# Mutating a minibinder against a Bacteroidales di-iron protein

Our target was a putative iron-sulfur cluster repair di-iron protein from Bacteroidales.

Target sequence: MDTSRLNFQDWPLDLLVDYALKVHHRTIRREGPATLALVEKVVGENEVMPEVRELFAGSLEALESHLMKEENVLFPFLYELYKADDDGLKIEQMHCGTIGNPIRVMMMEHGDELARHERIAALTNHYTAPADASADYRTLLARLEEFMEALKEHIHVENDIIFPGFLEVEQRVVTHGFRF

Starting binder sequence: MRPTRFLESFFDEATVDDLLTYLNGYQRAKNPETRAEVREFLRILLDHLEARGGDPEIIAEAREILAE

This is the structural model for those sequences.
């Protein structure tokens, strides 16, 4: 299935949150460690691999913290907002808090990880294998490129669709019931 | 963006709970293009569940919903 042709903008917002959880978060946790293990296996083959190892390992650590914040704090609020909007109900702001600040932090963290993986792309000459590269090294380059593509989809779906969409939902369902 | 190893990894481990999540989303989606996209996603998911020996009654019921 070619996800580049999907019109995510028209998907129900709660289904997109499910997509981020099931396709991006679950598989980052599976594919990340597998890719790092391959980095470790080939680290002696190329002088850039120690830096690639450090960047990729640091990224997995940062992503785990990032995903936990989304899964345990932000996304539960998004589901509540969606349900309230779908049911035509209102939520008082003082109990729910605002999602604007967490969203800004998540977007900053997305930028940090994108920059880290752009450095990996540069170090590997945009995933180009040397002529004498081992089969494992070539597999690693393909996995690094695929990880970057998945990270970009994750960031696109969240930054461009989920987060803006839920900021609008928040405006509809969260009220200042103690005024006006 | 190309189909990614991430999407293939998802389908390889997809569960009946994942099926029910996206089937519910399909039934609620009103935009015909969105319904078609989610239907294709579900078709691939069902093929993977069936290949792994998933419950044939659940799979048959899901396929019948997608045919409507």
């Amino acid at each position: 299935m070619d996800t580049s042709r999907l019109n995510f903008q028209d998907w129900p917002l709660d289904l997109l949150v499910d997509y981020a959880l099931k396709v991006h978060h679950r598989t980052i946790r599976r594919e990340g460690p597998a890719t790092l293990a391959l980095v470790e296996k080939v680290v002696g083959e190329n002088e850039v691999m120690p830096e690639v190892r450090e960047l990729f390992a640091g990224s997995l650590e940062a992503l785990e913290s990032h995903l936990m914040k989304e899964e345990n704090v932000l996304f539960p609020f998004l589901y509540e907002l969606y349900k309230a909007d779908d049911d035509g109900l209102k939520i008082e702001q003082m109990h729910c808090g605002t999602i604007g600040n967490p969203i800004r932090v998540m977007m900053m963290e997305h930028g940090d990880e994108l920059a880290r993986h752009e450095r990996i792309a540069a170090l590997t000459n945009h995933y180009t294998a040397p002529a004498d590269a081992s089969a494992d090294y070539r597999t690693l380059l393909a996995r690094l490129e695929e990880f970057m593509e998945a990270l970009k989809e994750h960031i696109h779906v969240e930054n461009d669709i989920i987060f803006p969409g839920f900021l609008e939902v928040e405006q509809r369902v969260v009220t200042h019931g103690f005024r006006f | 963006m190309r189909p990614t190893r991430f999407l293939e990894s998802f389908f390889d481990e997809a569960t009946v709970d994942d099926l029910l999540t996206y089937l519910n989303g399909y039934q609620r989606a009103k935009n015909p293009e969105t319904r078609a996209e989610v239907r294709e996603f579900l078709r691939i998911l069902l093929d993977h569940l069936e290949a792994r020996g998933g419950d044939p009654e659940i799979i048959a019921e899901a396929r019948e919903i997608l045919a409507e």

Every structure and outcome came from a prediction model's view of the interface, with nothing measured in a lab.

## S9T and E40R

We began with S9T and E40R. The binder's Ser9 touched target Thr27 and hydrogen-bonded to Arg30 and Glu31, while its Glu40 rested against target Met1.

The predicted effect was neutral, so the starting binder remained our working design. Thr9 kept the bond to Glu31 but only leaned on Arg30, and Arg40 merely grazed target Asp2.

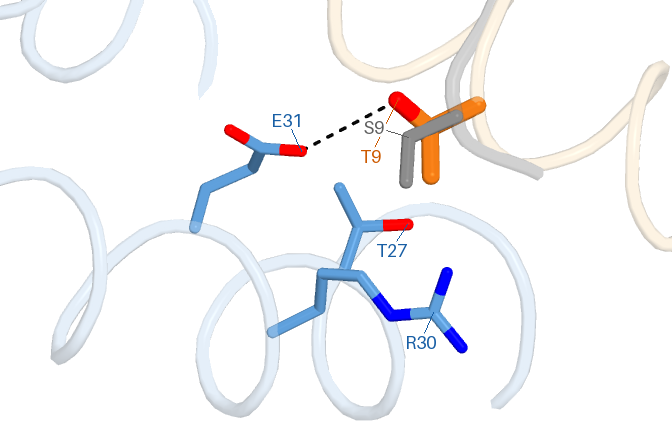
S9T with target Thr27, Arg30 and Glu31, showing the old side chain in gray, the new one in orange and target residues in blue. Here and below, any dashes link polar atoms that lie close in one sampled model; only those that persist from model to model count as bonds in the text.

## V38L

Next came V38L, in the binder's third helix, where valine lay against target Trp11.

The modelled interface improved, and this candidate became the working design. Leucine touched both Trp11 and target Leu15, so its extra carbon probably helped it cover this hydrophobic patch.

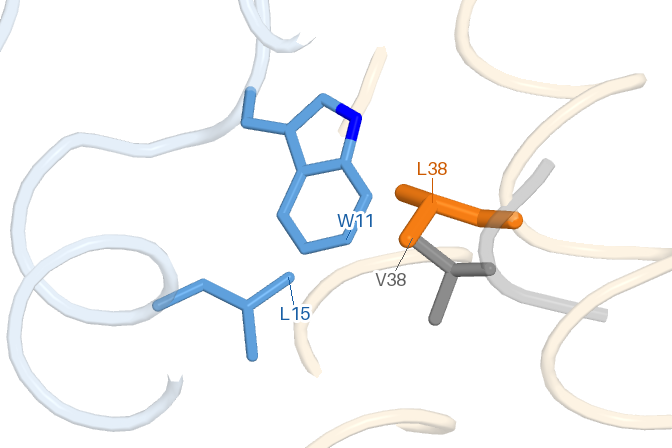
V38L beside target Trp11 and Leu15.

## L38F

What about an aromatic ring there? L38F replaced the leucine that contacted target Trp11 and Leu15.

The predicted effect was negative, and leucine stayed. Phenylalanine reached the same two residues, suggesting that its bulkier, flatter shape fitted them less well.

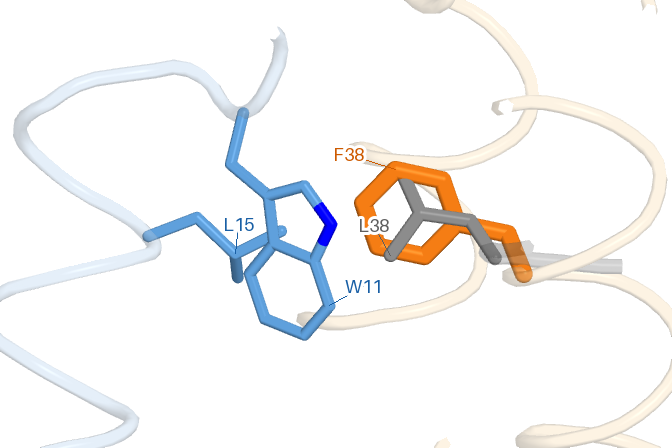
L38F beside target Trp11 and Leu15.

## N31L

In a binder loop, N31L replaced an asparagine that touched and hydrogen-bonded to target Asp10.

The modelled interface held steady, and we kept Asn31. Leucine still met Asp10 without the hydrogen bond, which apparently contributed little.

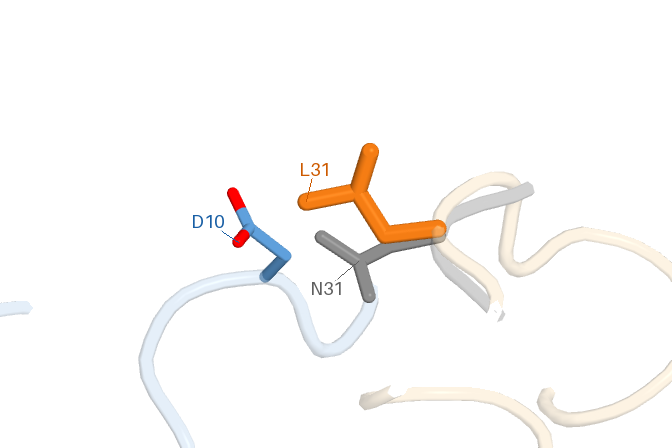
N31L next to target Asp10.

## E37K

E37K reversed a charge in the third helix. Glu37 had nestled against target Leu6 and Asn7, hydrogen-bonding to Trp11 and the backbone of Asn7 and Phe8.

Here the modelled interface deteriorated sharply, and the candidate was dropped. Lysine only brushed target Met1, Arg5 and Leu6. Unable to accept hydrogen bonds, it probably gave up glutamate's network without gaining a substitute.

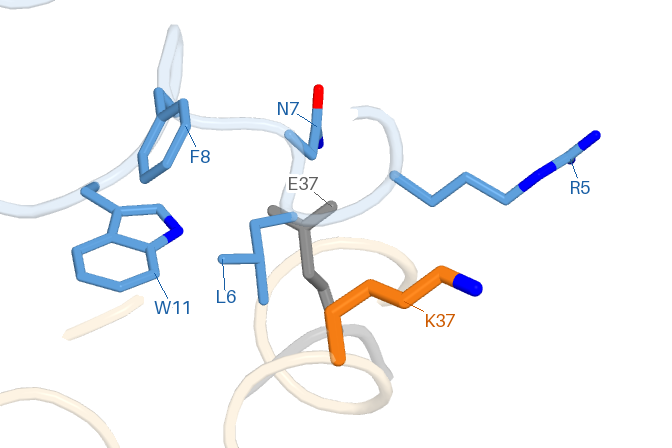
E37K among target Arg5, Leu6, Asn7, Phe8 and Trp11.

## E13D and E37R

E13D shortened a first-helix glutamate that formed salt bridges with target Arg26 and Arg30. Alongside it, E37R replaced the glutamate bonded to target Asn7, Phe8 and Trp11.

The pair had a negative predicted effect and was set aside. Asp13 kept only the Arg30 bridge, while Arg37 lay against target Leu6 and the similarly charged Arg5. Lost bonds or repulsion could have mattered, but we could not separate the two mutations.

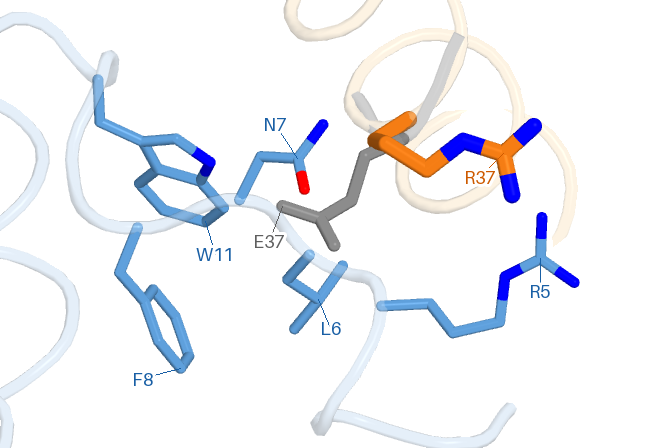
E37R among target Arg5, Leu6, Asn7, Phe8 and Trp11.

## S9E and E13M

Two first-helix mutations followed, S9E and E13M. In the working design, Ser9 hydrogen-bonded to target Arg30, and Glu13 paired with target Arg26 and Arg30.

The predicted effect was neutral, and neither was kept. Glu9 sat against the target's like-charged Glu31, and Met13 scarcely reached the arginines. The salt bridges from position 13 therefore seemed dispensable.

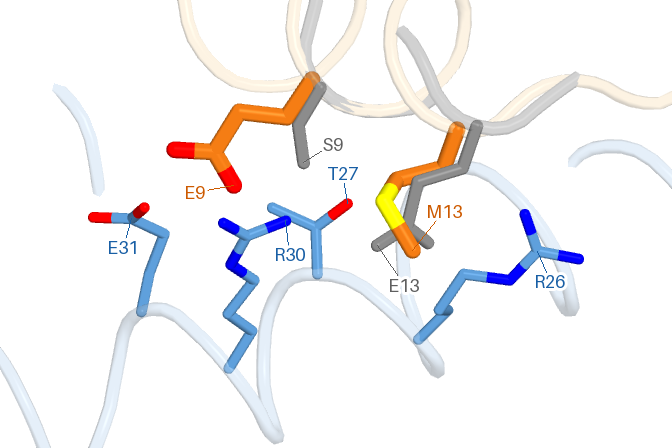
S9E and E13M with target Arg26, Thr27, Arg30 and Glu31.

## M1T and L38F

This candidate combined M1T, at a binder terminus touching target Leu6, with L38F, at the leucine facing target Trp11 and Leu15.

The modelled interface deteriorated, so the working design stood. Thr1 formed a backbone-to-backbone hydrogen bond with target Met1, and Phe38 retained leucine's partners. Elsewhere, binder Phe6 traded target Ile28, Glu31 and Phe147 for other contacts. Given its earlier result alone, L38F was the likelier cause.

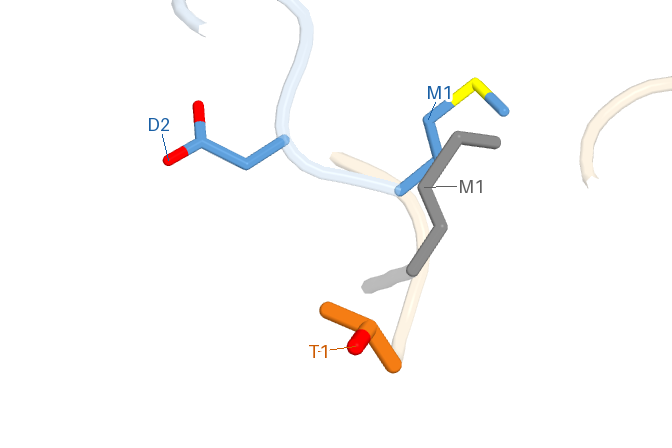
M1T near target Met1 and Asp2, with the old binder laid onto the new pose.

## D18Q and E37M

D18Q and E37M removed two negative charges. The binder's Asp18, in its second helix, formed a salt bridge with target Lys22 but sat near the target's own Asp18. Binder Glu37 bonded to target Asn7, Phe8 and Trp11.

The predicted effect was strongly negative, and both were discarded. The binder could not be placed reliably, leaving no new contacts to interpret. Losing two polar anchors at once was one possible explanation.

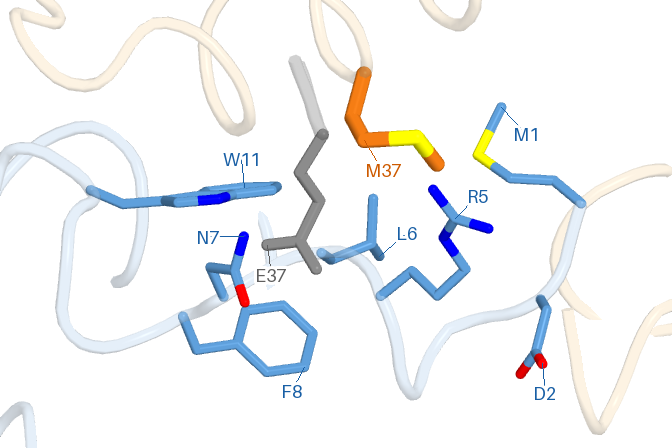
E37M with target residues including Leu6, Asn7, Phe8 and Trp11.

## Y22F and E37R

Y22F removed the hydroxyl from a second-helix tyrosine that touched target Trp11, Leu15 and Asp18 and hydrogen-bonded to Asp18 and the Tyr19 backbone. E37R again replaced the glutamate bonded to target Asn7, Phe8 and Trp11.

The modelled interface improved, and both entered the working design. Phe22 settled against target Leu15, Tyr19 and Lys22. Arg37 contacted target Arg5 and Leu6, now bonding to the Arg5 backbone despite their like charges. Binder Ser9 also regained hydrogen bonds to target Arg30 and Glu31. Perhaps the nonpolar ring suited its neighbors while arginine found a substitute anchor, but neither mutation could take sole credit.

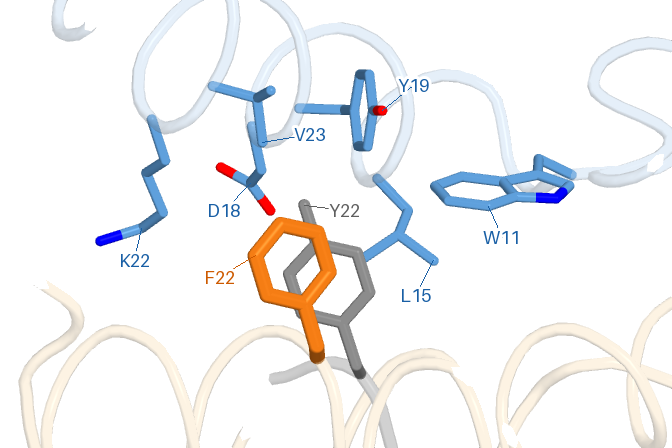
Y22F amid target Trp11, Leu15, Asp18, Tyr19, Lys22 and Val23.

## E13S

Back in the first helix, E13S replaced a glutamate that now formed a salt bridge with target Arg30 alone.

The modelled interface was essentially unchanged, and Glu13 stayed. Serine hydrogen-bonded to Arg30, again suggesting that the charge was optional.

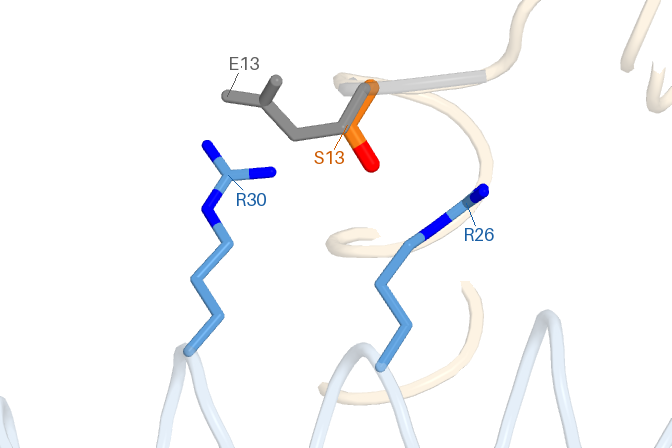
E13S facing target Arg26 and Arg30.

## T21I and A62G

T21I changed a second-helix threonine lying against target Asp18 and Lys22. A62G changed a fourth-helix alanine with no consistent target contact.

Their predicted effect was negative, and we kept neither. Ile21 touched only target Asp18, and Gly62 found no regular partner. The lost Lys22 contact might have been responsible, as might glycine's tendency to loosen helices.

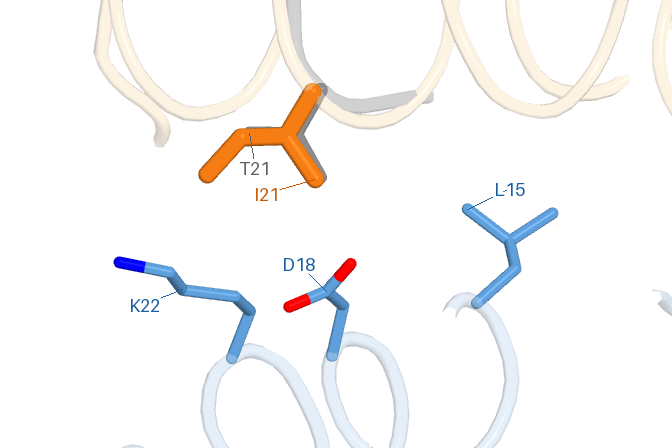
T21I near target Leu15, Asp18 and Lys22.

## E13S and A29I

E13S returned, this time with A29I. Binder Glu13 paired with target Arg30, whereas Ala29, in a loop, had no lasting contact with the target.

The predicted effect was positive, giving us a new working design with both mutations. Ser13 rested against Arg30, and Ile29 reached target Trp11 and Pro12. Since E13S alone had been neutral, isoleucine probably supplied the gain, perhaps by offering those rings a larger nonpolar neighbor.

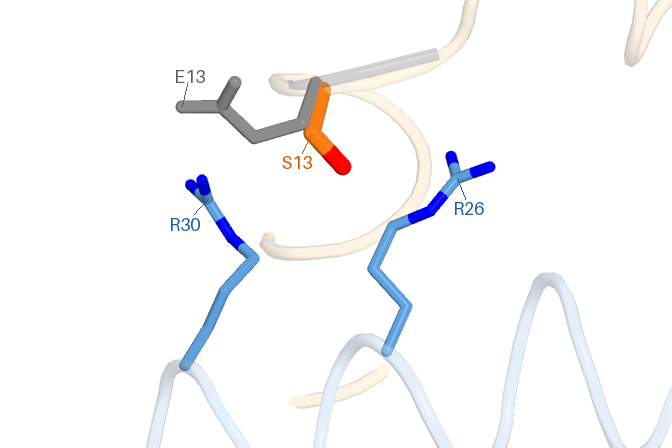
E13S alongside target Arg26 and Arg30.

## F10Y and R28K

F10Y added a hydroxyl to a first-helix ring touching target Lys22 and Val23. R28K replaced a second-helix arginine that contacted target Pro12, formed a salt bridge with Asp14 and hydrogen-bonded to Tyr82.

With a neutral predicted effect, the pair was not adopted. Tyr10 kept both partners, and Lys28 lost only the Tyr82 bond, which seemed expendable.

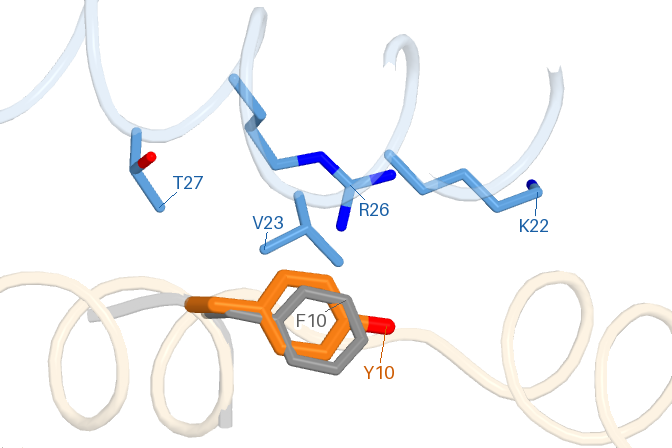
F10Y with target Lys22, Val23, Arg26 and Thr27.

## R2S and S9T

Then came R2S and S9T. Near the binder's terminus, Arg2 grazed target Met1, while binder Ser9 touched target Thr27 and bonded to Arg30 and Glu31.

The modelled interface neither improved nor deteriorated, so the working design stood. Ser2 made a backbone hydrogen bond with target Met1. Thr9 again touched Thr27 and Arg30 and bonded to Glu31, suggesting that either small hydroxyl side chain could serve.

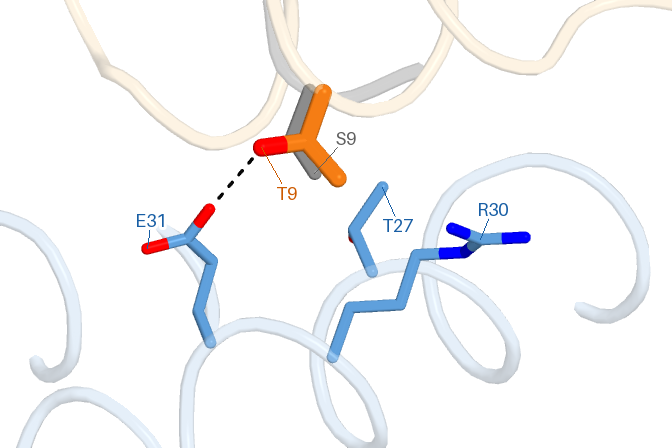
S9T against target Thr27, Arg30 and Glu31.

## F6Q and F22W

F6Q and F22W changed two binder rings. In the first helix, Phe6 lay among target Thr27, Ile28, Glu31, Glu146, Phe147 and Ala150. In the second, Phe22 met target Leu15, Tyr19 and Lys22.

The modelled interface deteriorated, and both phenylalanines stayed. Gln6 hydrogen-bonded with target Thr27 and Glu153 but lost partners including Ile28 and Phe147. Trp22 added target Val23 and a bond to target Asp18, while binder Asp17 lost its bridge to Lys22. Poorer hydrophobic packing at position 6 was plausible, but so was crowding at 22.

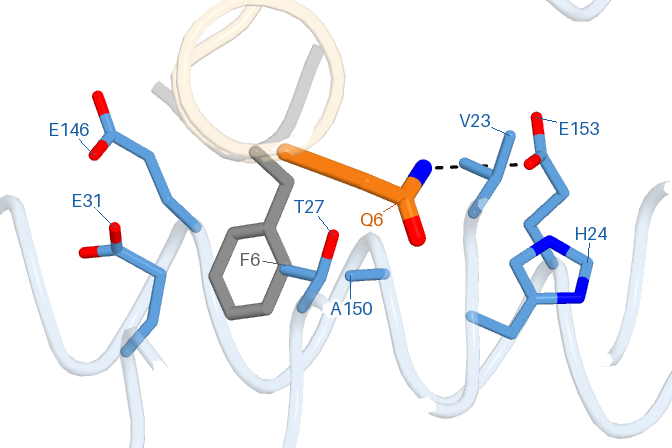
F6Q among target residues including Val23, Thr27, Ala150 and Glu153.

## I29V and E33G

I29V trimmed the loop isoleucine touching target Trp11 and Pro12, and E33G removed a third-helix side chain that skimmed target Asn7.

The predicted effect was neutral, and neither was carried forward. Gly33 still skimmed Asn7, and Val29 only brushed Pro12. Direct contacts therefore did not fully explain the earlier gain with isoleucine.

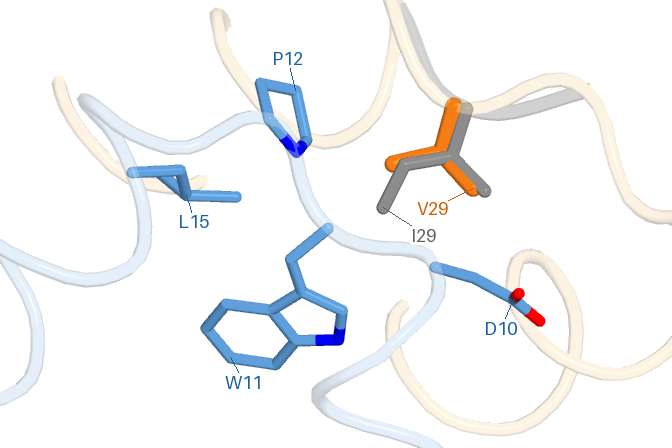
I29V near target Asp10, Trp11, Pro12 and Leu15.

## The resulting design and what the predictions favored

The best design carried E13S, Y22F, A29I, E37R and V38L. Its modelled interface had improved greatly over the start and was predicted with confidence.

Final binder sequence: MRPTRFLESFFDSATVDDLLTFLNGYQRIKNPETRARLREFLRILLDHLEARGGDPEIIAEAREILAE

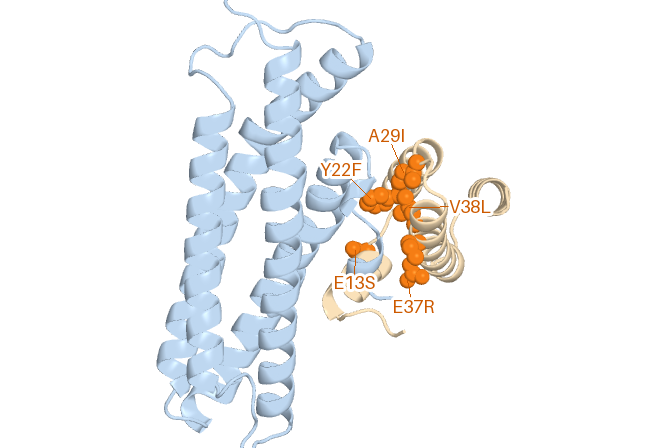
The whole final complex, with the target in pale blue, the binder in pale orange and side chains that differ from the start as orange spheres.

So what did this target want? The predictions favored a largely hydrophobic binder face: Phe6 against target Ile28, Phe147 and Ala150, an aromatic ring at 10 against target Lys22 and Val23, and Phe22 and Phe41 around target Tyr19. Near target Trp11, they preferred leucine at binder position 38, the clearest single gain, and apparently a branched nonpolar residue at 29.

Around that face, the favored designs retained acidic binder residues at 17 and 18 and threonine at 21 near target Lys22, a positive charge at 28 for target Asp14, and a serine at 9 near target Arg30 and Glu31. Binder positions 9, 13 and 31 tolerated change, whereas 37 depended on context, with arginine favored only alongside Phe22.

The predictions argued against phenylalanine at 38 and lysine at 37. They also disfavored D18Q with E37M, E13D with E37R, T21I with A62G, and F6Q with F22W, although those warnings applied only to the pairs.